# Reading the interface between a minibinder and Rpo7

The target is Rpo7, a subunit of the archaeal DNA-directed RNA polymerase.

Target sequence: MINFIVHFYLYLYFYPYYRCVIIFKLITIKGKLEIPPFLFDQSKEVSARIILNEDYSGTISREYGFVIAVVDVLNVSTGQIIPGSANTFHEVEFTILAFKPTVSEVVEGEIVEIVDFGAFIRLGPLDGLVHVSQITDDYISYEQVGNRFIGKETGKILEVNDIVRAKVIAVSLGGGRSGKLGLSMRSPYLGKTDWIEDDIENYYEKKKTKEAKEAKEEVIEG

The binder is a helical miniprotein of 94 residues, starting as: SPFKGADTDDPELLLLAFLLLIKINIELPETKKTRDFIKNLSFALILLARQFYKDPENRKIIKQAKDALIIYLEKYPNSDAAKDAVEFVEKILQ

In silico complex, binder last:
Amino acid sequence: MINFIVHFYLYLYFYPYYRCVIIFKLITIKGKLEIPPFLFDQSKEVSARIILNEDYSGTISREYGFVIAVVDVLNVSTGQIIPGSANTFHEVEFTILAFKPTVSEVVEGEIVEIVDFGAFIRLGPLDGLVHVSQITDDYISYEQVGNRFIGKETGKILEVNDIVRAKVIAVSLGGGRSGKLGLSMRSPYLGKTDWIEDDIENYYEKKKTKEAKEAKEEVIEG
Amino acid sequence: SPFKGADTDDPELLLLAFLLLIKINIELPETKKTRDFIKNLSFALILLARQFYKDPENRKIIKQAKDALIIYLEKYPNSDAAKDAVEFVEKILQ
């Protein structure tokens, strides 16, 4: 009973950990496209890829997040001609690669900058910010000379180039590339890779001690 | 197309998309947009490779993406992000 309950709680904490690269997605879009005459010497599939990449790559939307690129053009309808336009009109189906952070997802990134109020984490086309209050449960000291954070009681150290896991707590996607991501590492099994490994080891040490104590108690009682 | 109907974060399909996009950028003129794009893909490759390199199918695609970055670096040798990704992938695939 106790081993099942502790194992179940550890599973719940580690489940977000397994989803740690979900911020990239492949999304298939159905839409409409106009092909101008200067692209008529290309196949409609080549023309569609050129136009769709120009229209979608580098854009930000609430539906798709940050669109990195058009990966594939799956279907382009036969062109329709509408009076008053030299363009042909098509229905298209295509797949994009998107960077789509979602609140509560666990992501992995690299510390690229440390300042007195927090750390910036590179996640892809956007950086995230973890505020000092969100780094760990410990009191954090900013060491300017070493450009790092030090936990006073735990001795945890966070430096530039560290690989960290963090939970997305806020998403603000502006126009262009000016989106902002709020991150937290304050929960168990988040933060620097070494801290996560220590959390896991401490869990199993406690589990082994509990199991040994319970087995010893059963022998004494039995 | 392996991407038909995709609405997914499947690591294998993501890695295939990265490989395709790196290959496309080898043939493009270098601009600020393409440098930023390769930087983002290189970093994402490091993240995916670290987590999924043990699966044989992902491992194969990760190696192919590294090889494509090597070709990219022959044309555009100043990409530190691509160099870092190649170095990392070579280390973990040993």

The site lies mostly on target strands, which carry Phe24 through Thr28, Ile68 through Asp72, Thr95 and Leu97. It also includes the charged Glu108, Glu110 and Arg122 and a loop from Leu123 to Pro125. Every structure and binding effect described here is computed rather than measured.

Each mutant is built on the running best, initially the starting design, and compared with it. Residues belong to the binder unless marked as the target's.

## 1. Ser1 to Tyr and Ala44 to Phe

Ser1, in the N-terminal loop, hydrogen-bonds to target Asp72, and Ala44, in helix 2, rests against target Phe24. The predicted effect of the pair on binding is unfavorable.

Tyr1 only grazes target Asp72. Phe44 reaches target Phe24, Ile68, Gly124 and Pro125, but Ala6 loses its backbone pairing with target Thr28, and Asp7 its salt bridge to target Lys25. These losses may outweigh the added packing, though neither swap can be blamed alone.

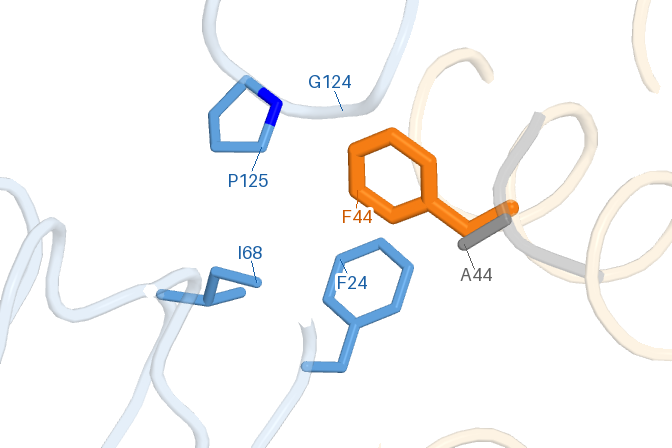
Ala44 to Phe, with the old side chain gray, the new one orange, and target Phe24, Ile68, Gly124 and Pro125 blue. Only one of the repeated predictions is pictured each time, with dashes for its possible hydrogen bonds; the discussion ignores those that don't recur across predictions.

## 2. Phe43 to Arg and Phe88 to Lys

Phe43, in helix 2, lies against target Glu110, Arg122, Leu123 and Gly124, while Phe88, in helix 4, has no lasting target contact. With both swaps in place, the binder is predicted to bind better, and both enter the running best.

Arg43 contacts target Gly124 and, despite their like charges, target Arg122. Lys88 forms a salt bridge with target Glu110. Charged side chains may suit this polar patch better than aromatic rings, but the credit cannot be divided.

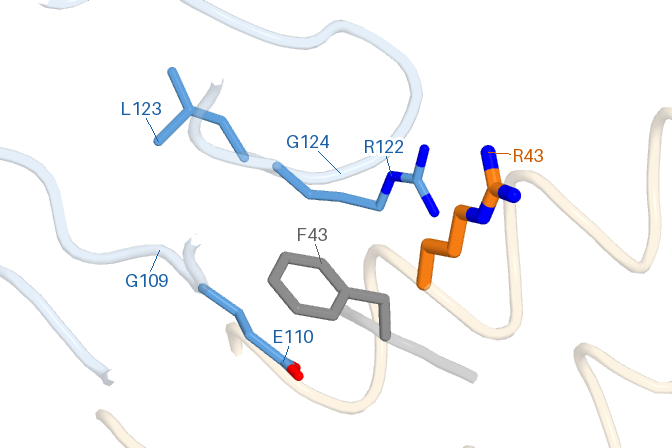
Phe43 to Arg, beside target Glu110, Arg122, Leu123 and Gly124.

## 3. Ala44 to Ile

Ala44 offers a small side chain to target Phe24. The change to Ile is computed to be about neutral for binding, so Ala stays.

Ile44 keeps that contact and adds target Gly124, while neighboring Asn40 slips off target Pro125. Gains and losses across the interface seem to cancel.

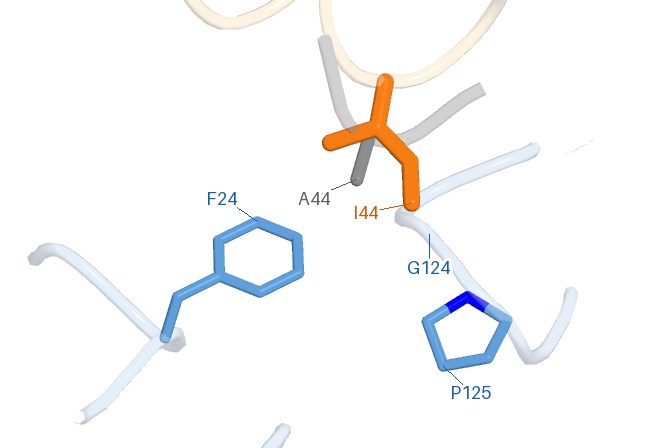
Ala44 to Ile, with target Phe24, Gly124 and Pro125.

## 4. Ala6 to Trp

Ala6, in the N-terminal loop, pairs backbone to backbone with target Thr28. The computed call on this swap is strongly unfavorable.

Trp6 still hydrogen-bonds to target Thr28, but the backbone pairing disappears, as does the bridge from Asp7 to target Lys25. The bulky indole probably keeps the loop from lying closely along the target strand.

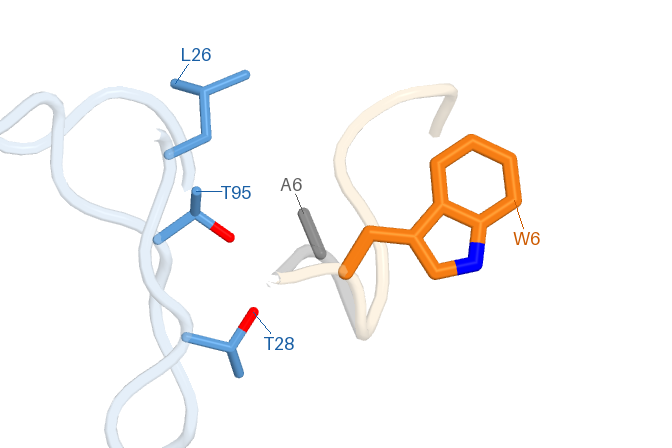
Ala6 to Trp, near target Leu26, Thr28 and Thr95.

## 5. Thr8 to Ile and Lys33 to Gly

Loop residue Thr8 touches target Leu26 and pairs with its backbone. Lys33, in helix 2, makes a salt bridge and a hydrogen bond with target Glu54. With these swaps, the binder is expected to bind far worse.

Ile8 still touches target Leu26 but loses the pairing, and Gly33 holds no steady contact. Ala6 also loses its pairing, and Asp7 its bridge. A loosened loop, a helix weakened by glycine, or both could be responsible.

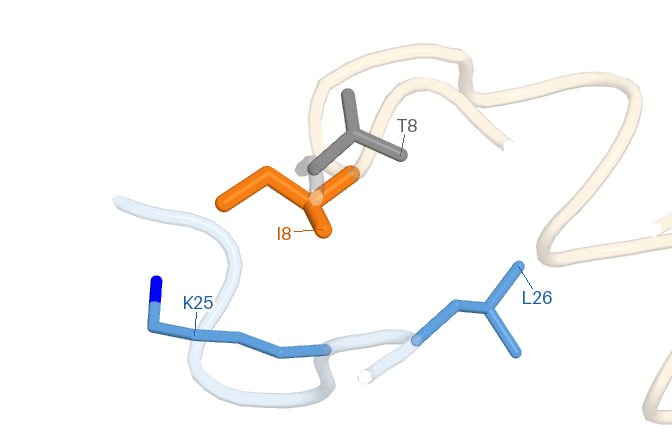
Thr8 to Ile, alongside target Lys25 and Leu26.

## 6. Leu47 to Lys

Leu47, in helix 2, sits against target Phe24 and Leu123. The change to Lys badly hurts predicted binding.

The mutant cannot be placed reliably on the target, so there are no new contacts to read. A likely cause is the cost of burying a charge between nonpolar side chains.

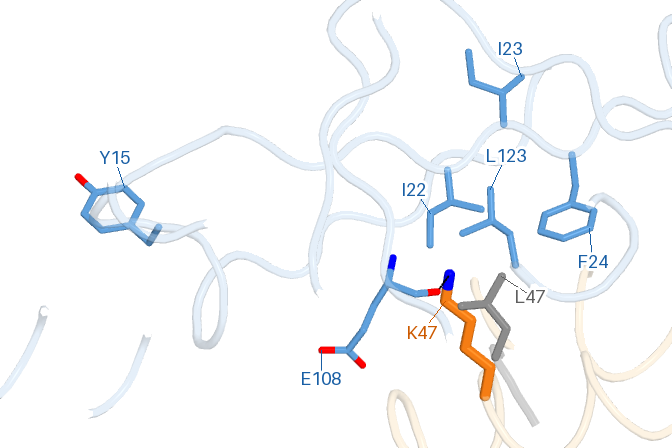
Leu47 to Lys, with target residues including Phe24, Glu108 and Leu123.

## 7. Leu47 to Ile

The same Leu47, touching target Phe24 and Leu123, now becomes its isomer. The predicted effect on binding is favorable, and Ile47 joins the running best.

Ile47 has the same partners, so the contacts do not explain the gain. Branching closer to the backbone may simply fit this nonpolar space better.

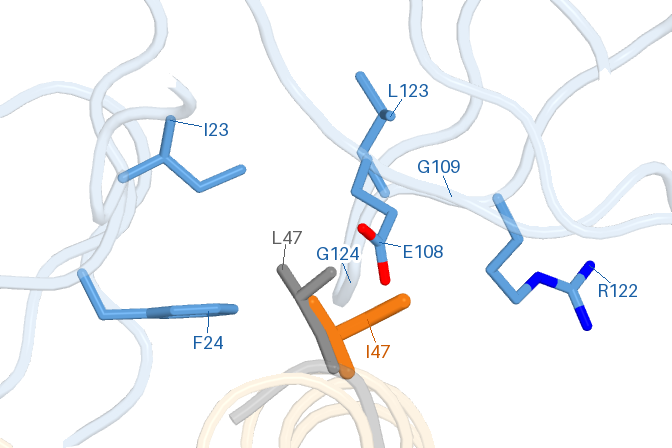
Leu47 to Ile, with target residues including Phe24, Arg122 and Leu123.

## 8. Phe18 to Gln and Arg50 to Lys

Phe18, in helix 1, meets target Leu97, and Arg50, in helix 2, leans on target Ile163. With both replaced, the binder is modelled to bind worse.

Gln18 scarcely reaches target Leu97, Lys50 only brushes target Glu108 and Ile163, and Asp7 loses its bridge. Thinner packing at either position could account for the result.

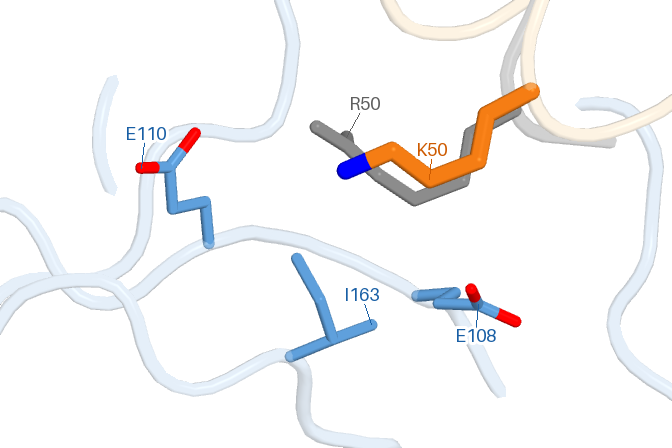
Arg50 to Lys, near target Glu108, Glu110 and Ile163.

## 9. Asp7 to Ile and Asp9 to Lys

In the N-terminal loop, Asp7 bridges to target Lys25 and Asp9 touches target Ile22. The double change sharply weakens predicted binding.

Ile7 lies against target Lys25 and Ile27. Lys9 contacts target Ile22 and Lys25, hydrogen-bonding to the former's backbone, while Ala6 loses its backbone pairing. Removing acids and adding a base beside a target lysine plausibly unsettles the loop.

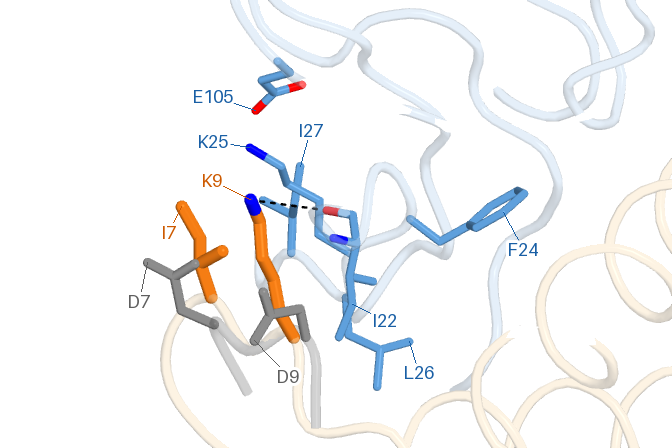
Asp7 to Ile and Asp9 to Lys, with target residues including Ile22, Lys25 and Ile27.

## 10. Leu13 to Met

Leu13, in helix 1, only just reaches target Leu26. The computed call on this swap is roughly neutral, and Leu stays.

Met13 and nearby Ala17 both settle against target Leu26. Extra contact here apparently adds little.

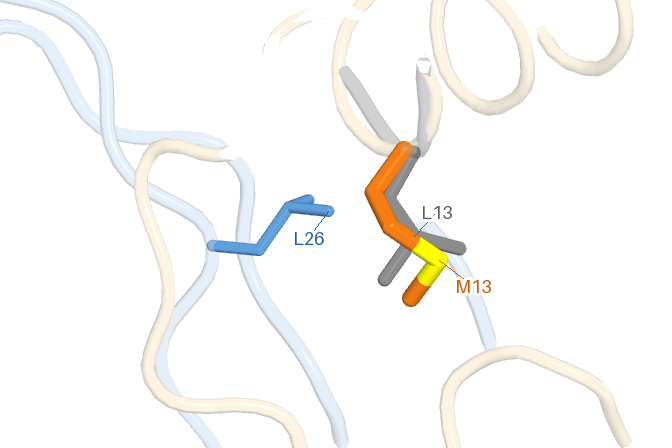
Leu13 to Met, beside target Leu26.

## 11. Phe3 to Ser

Loop residue Phe3 nestles among target Leu26, Val71, Asp72 and Thr95, and its backbone hydrogen-bonds to the last of these. With Ser in its place, the binder is predicted to bind worse.

Ser3 instead pairs with the backbone of target Lys30, and Gly5 with that of target Thr28, while Ser1 lets go of target Asp72. The new hydrogen bonds seem unable to repay the loss of the ring.

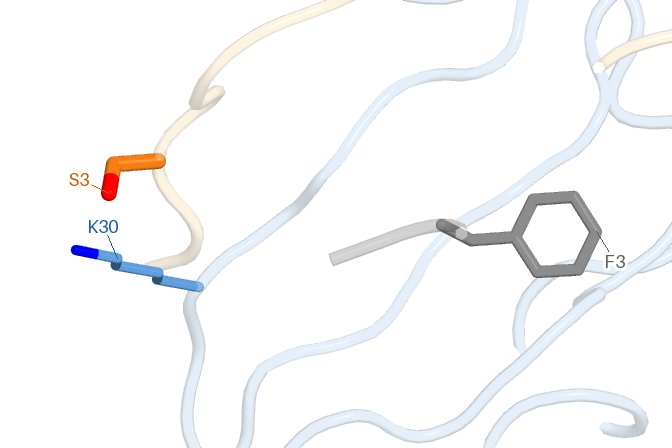
Phe3 to Ser near target Lys30, with the old binder laid onto the new pose.

## 12. Leu14 to Gly

Leu14, in helix 1, covers target Phe24, Lys25 and Leu26. The change to Gly greatly hurts computed binding.

Gly14 keeps only a faint touch on target Leu26. Helix 2 suffers too, with Asn40, Leu41 and Ile47 losing target Phe66, Ile68 and Phe24, respectively. Glycine probably leaves a cavity and may also destabilize helix 1.

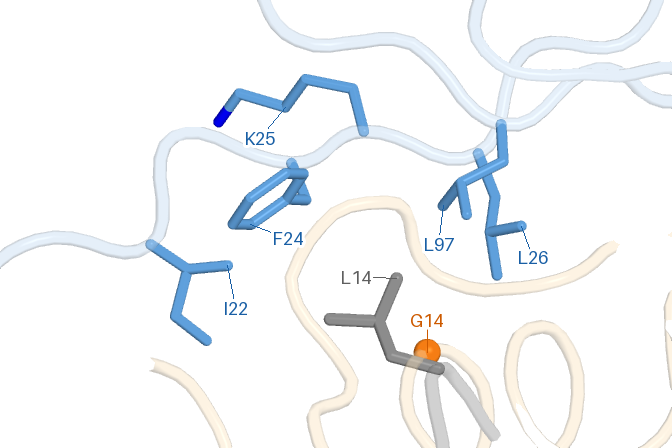
Leu14 to Gly, with target residues including Phe24, Lys25 and Leu26.

## 13. Asn40 to Lys

Asn40, in helix 2, contacts target Phe66 and Pro125. For binding, the prediction on this swap is unfavorable.

Lys40 retains both partners, but Leu41 parts from target Ile68 and Ile47 from target Phe24. The longer, charged side chain may nudge the helix out of position.

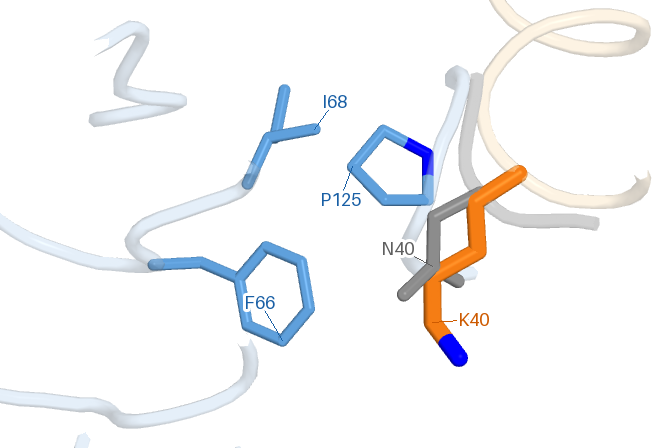
Asn40 to Lys, among target Phe66, Ile68 and Pro125.

## 14. Asp7 to Met

Asp7, the salt-bridge partner of target Lys25, now changes alone. With Met there, the binder is expected to bind worse.

Met7 rests on target Ile27 and cannot form the bridge. This suggests that charge pairing is worth more here than nonpolar contact.

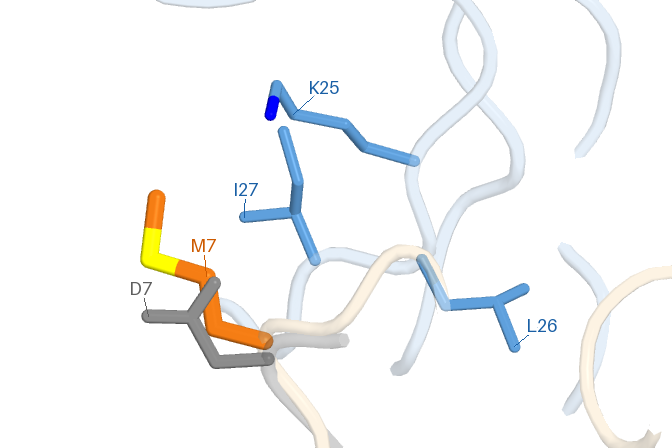
Asp7 to Met, alongside target Lys25, Leu26 and Ile27.

## 15. Phe3 to Gly

Phe3 fits against target Leu26, Val71, Asp72 and Thr95. The change to Gly hurts predicted binding.

Gly3 makes no lasting contact, and both the Ser1 hydrogen bond and the Asp7 bridge vanish. The ring likely anchors the surrounding loop.

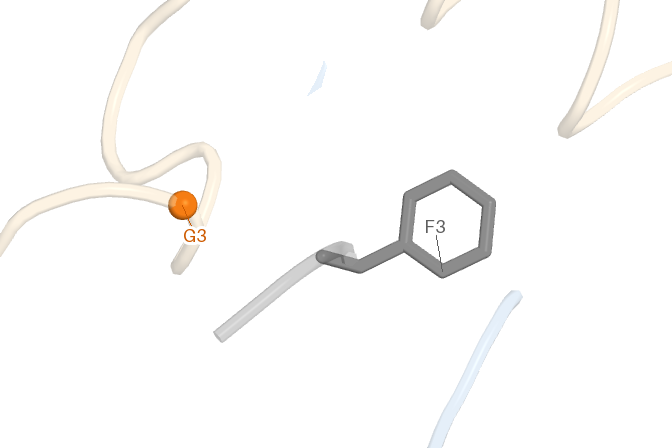
Phe3 to Gly, with the old binder laid onto the new pose and no target residue close enough to draw.

## 16. Phe3 to Asp

Here an acid replaces the Phe3 ring beside target Leu26, Val71, Asp72 and Thr95. The computed call is strongly unfavorable.

Asp3 merely skims target Lys30. Ser1 and Ala6 each lose a hydrogen bond, and Asp7 loses its bridge. Beyond removing the anchor, the swap brings negative charge toward a largely nonpolar patch bordered by target Asp72, which may explain the larger penalty.

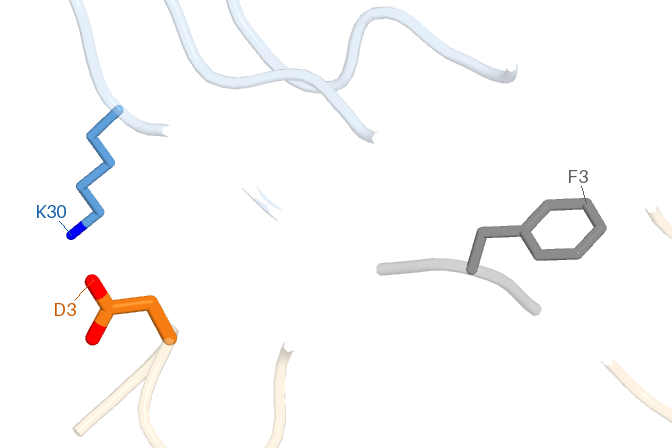
Phe3 to Asp near target Lys30, with the old binder laid onto the new pose.

## 17. Phe18 to Ile

Phe18 reaches from helix 1 to target Leu97. With Ile in its place, the binder is predicted to bind better, and the swap enters the running best.

Ile18 hardly touches target Leu97, but Asn40 gains contact with target Ile68, and Arg43 hydrogen-bonds to the backbone of target Gly124. The benefit may be indirect, with a smaller yet still nonpolar residue letting helix 2 settle. Polar Gln18 appears only alongside another swap, so it offers no clean comparison.

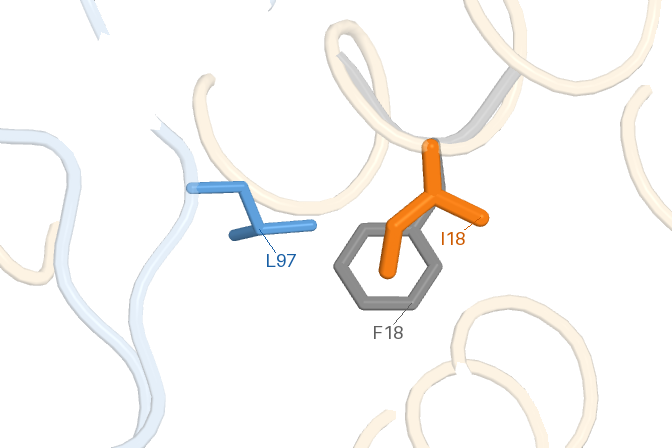
Phe18 to Ile, beside target Leu97.

## What Rpo7 wants from a binder

The best design overall carries Phe18 to Ile, Phe43 to Arg, Leu47 to Ile and Phe88 to Lys. It is predicted to bind far better than the start, and its interface is modelled with confidence.

Final sequence: SPFKGADTDDPELLLLAILLLIKINIELPETKKTRDFIKNLSRALIILARQFYKDPENRKIIKQAKDALIIYLEKYPNSDAAKDAVEKVEKILQ

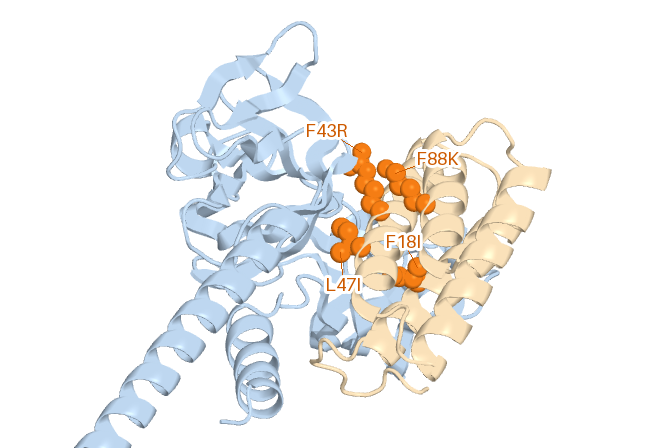
The whole final complex, with the target pale blue, the binder pale orange and the side chains that differ from the start as orange spheres.

The predictions favor nonpolar anchors: Phe3 against target Leu26 and Val71, Leu14 across target Phe24 to Leu26, and Ile47 against target Phe24 and Leu123. They prefer Ile to Phe at position 18, while Met13 and Ile44 bring no clear gain.

They also favor a loop whose backbone pairs with the target strand through Ala6 and Thr8. Asp is preferred at position 7, although its bridge to target Lys25 is not a steady feature of the final model. In helix 2, Asn40 fares better than Lys, and near target Glu110 and Gly124, Arg43 and Lys88 together outperform the phenylalanines.

The predictions argue against charge at positions 3 and 47, against stripping the side chains from positions 3 and 14, and against bulk at position 6 that could pry the loop from the strand.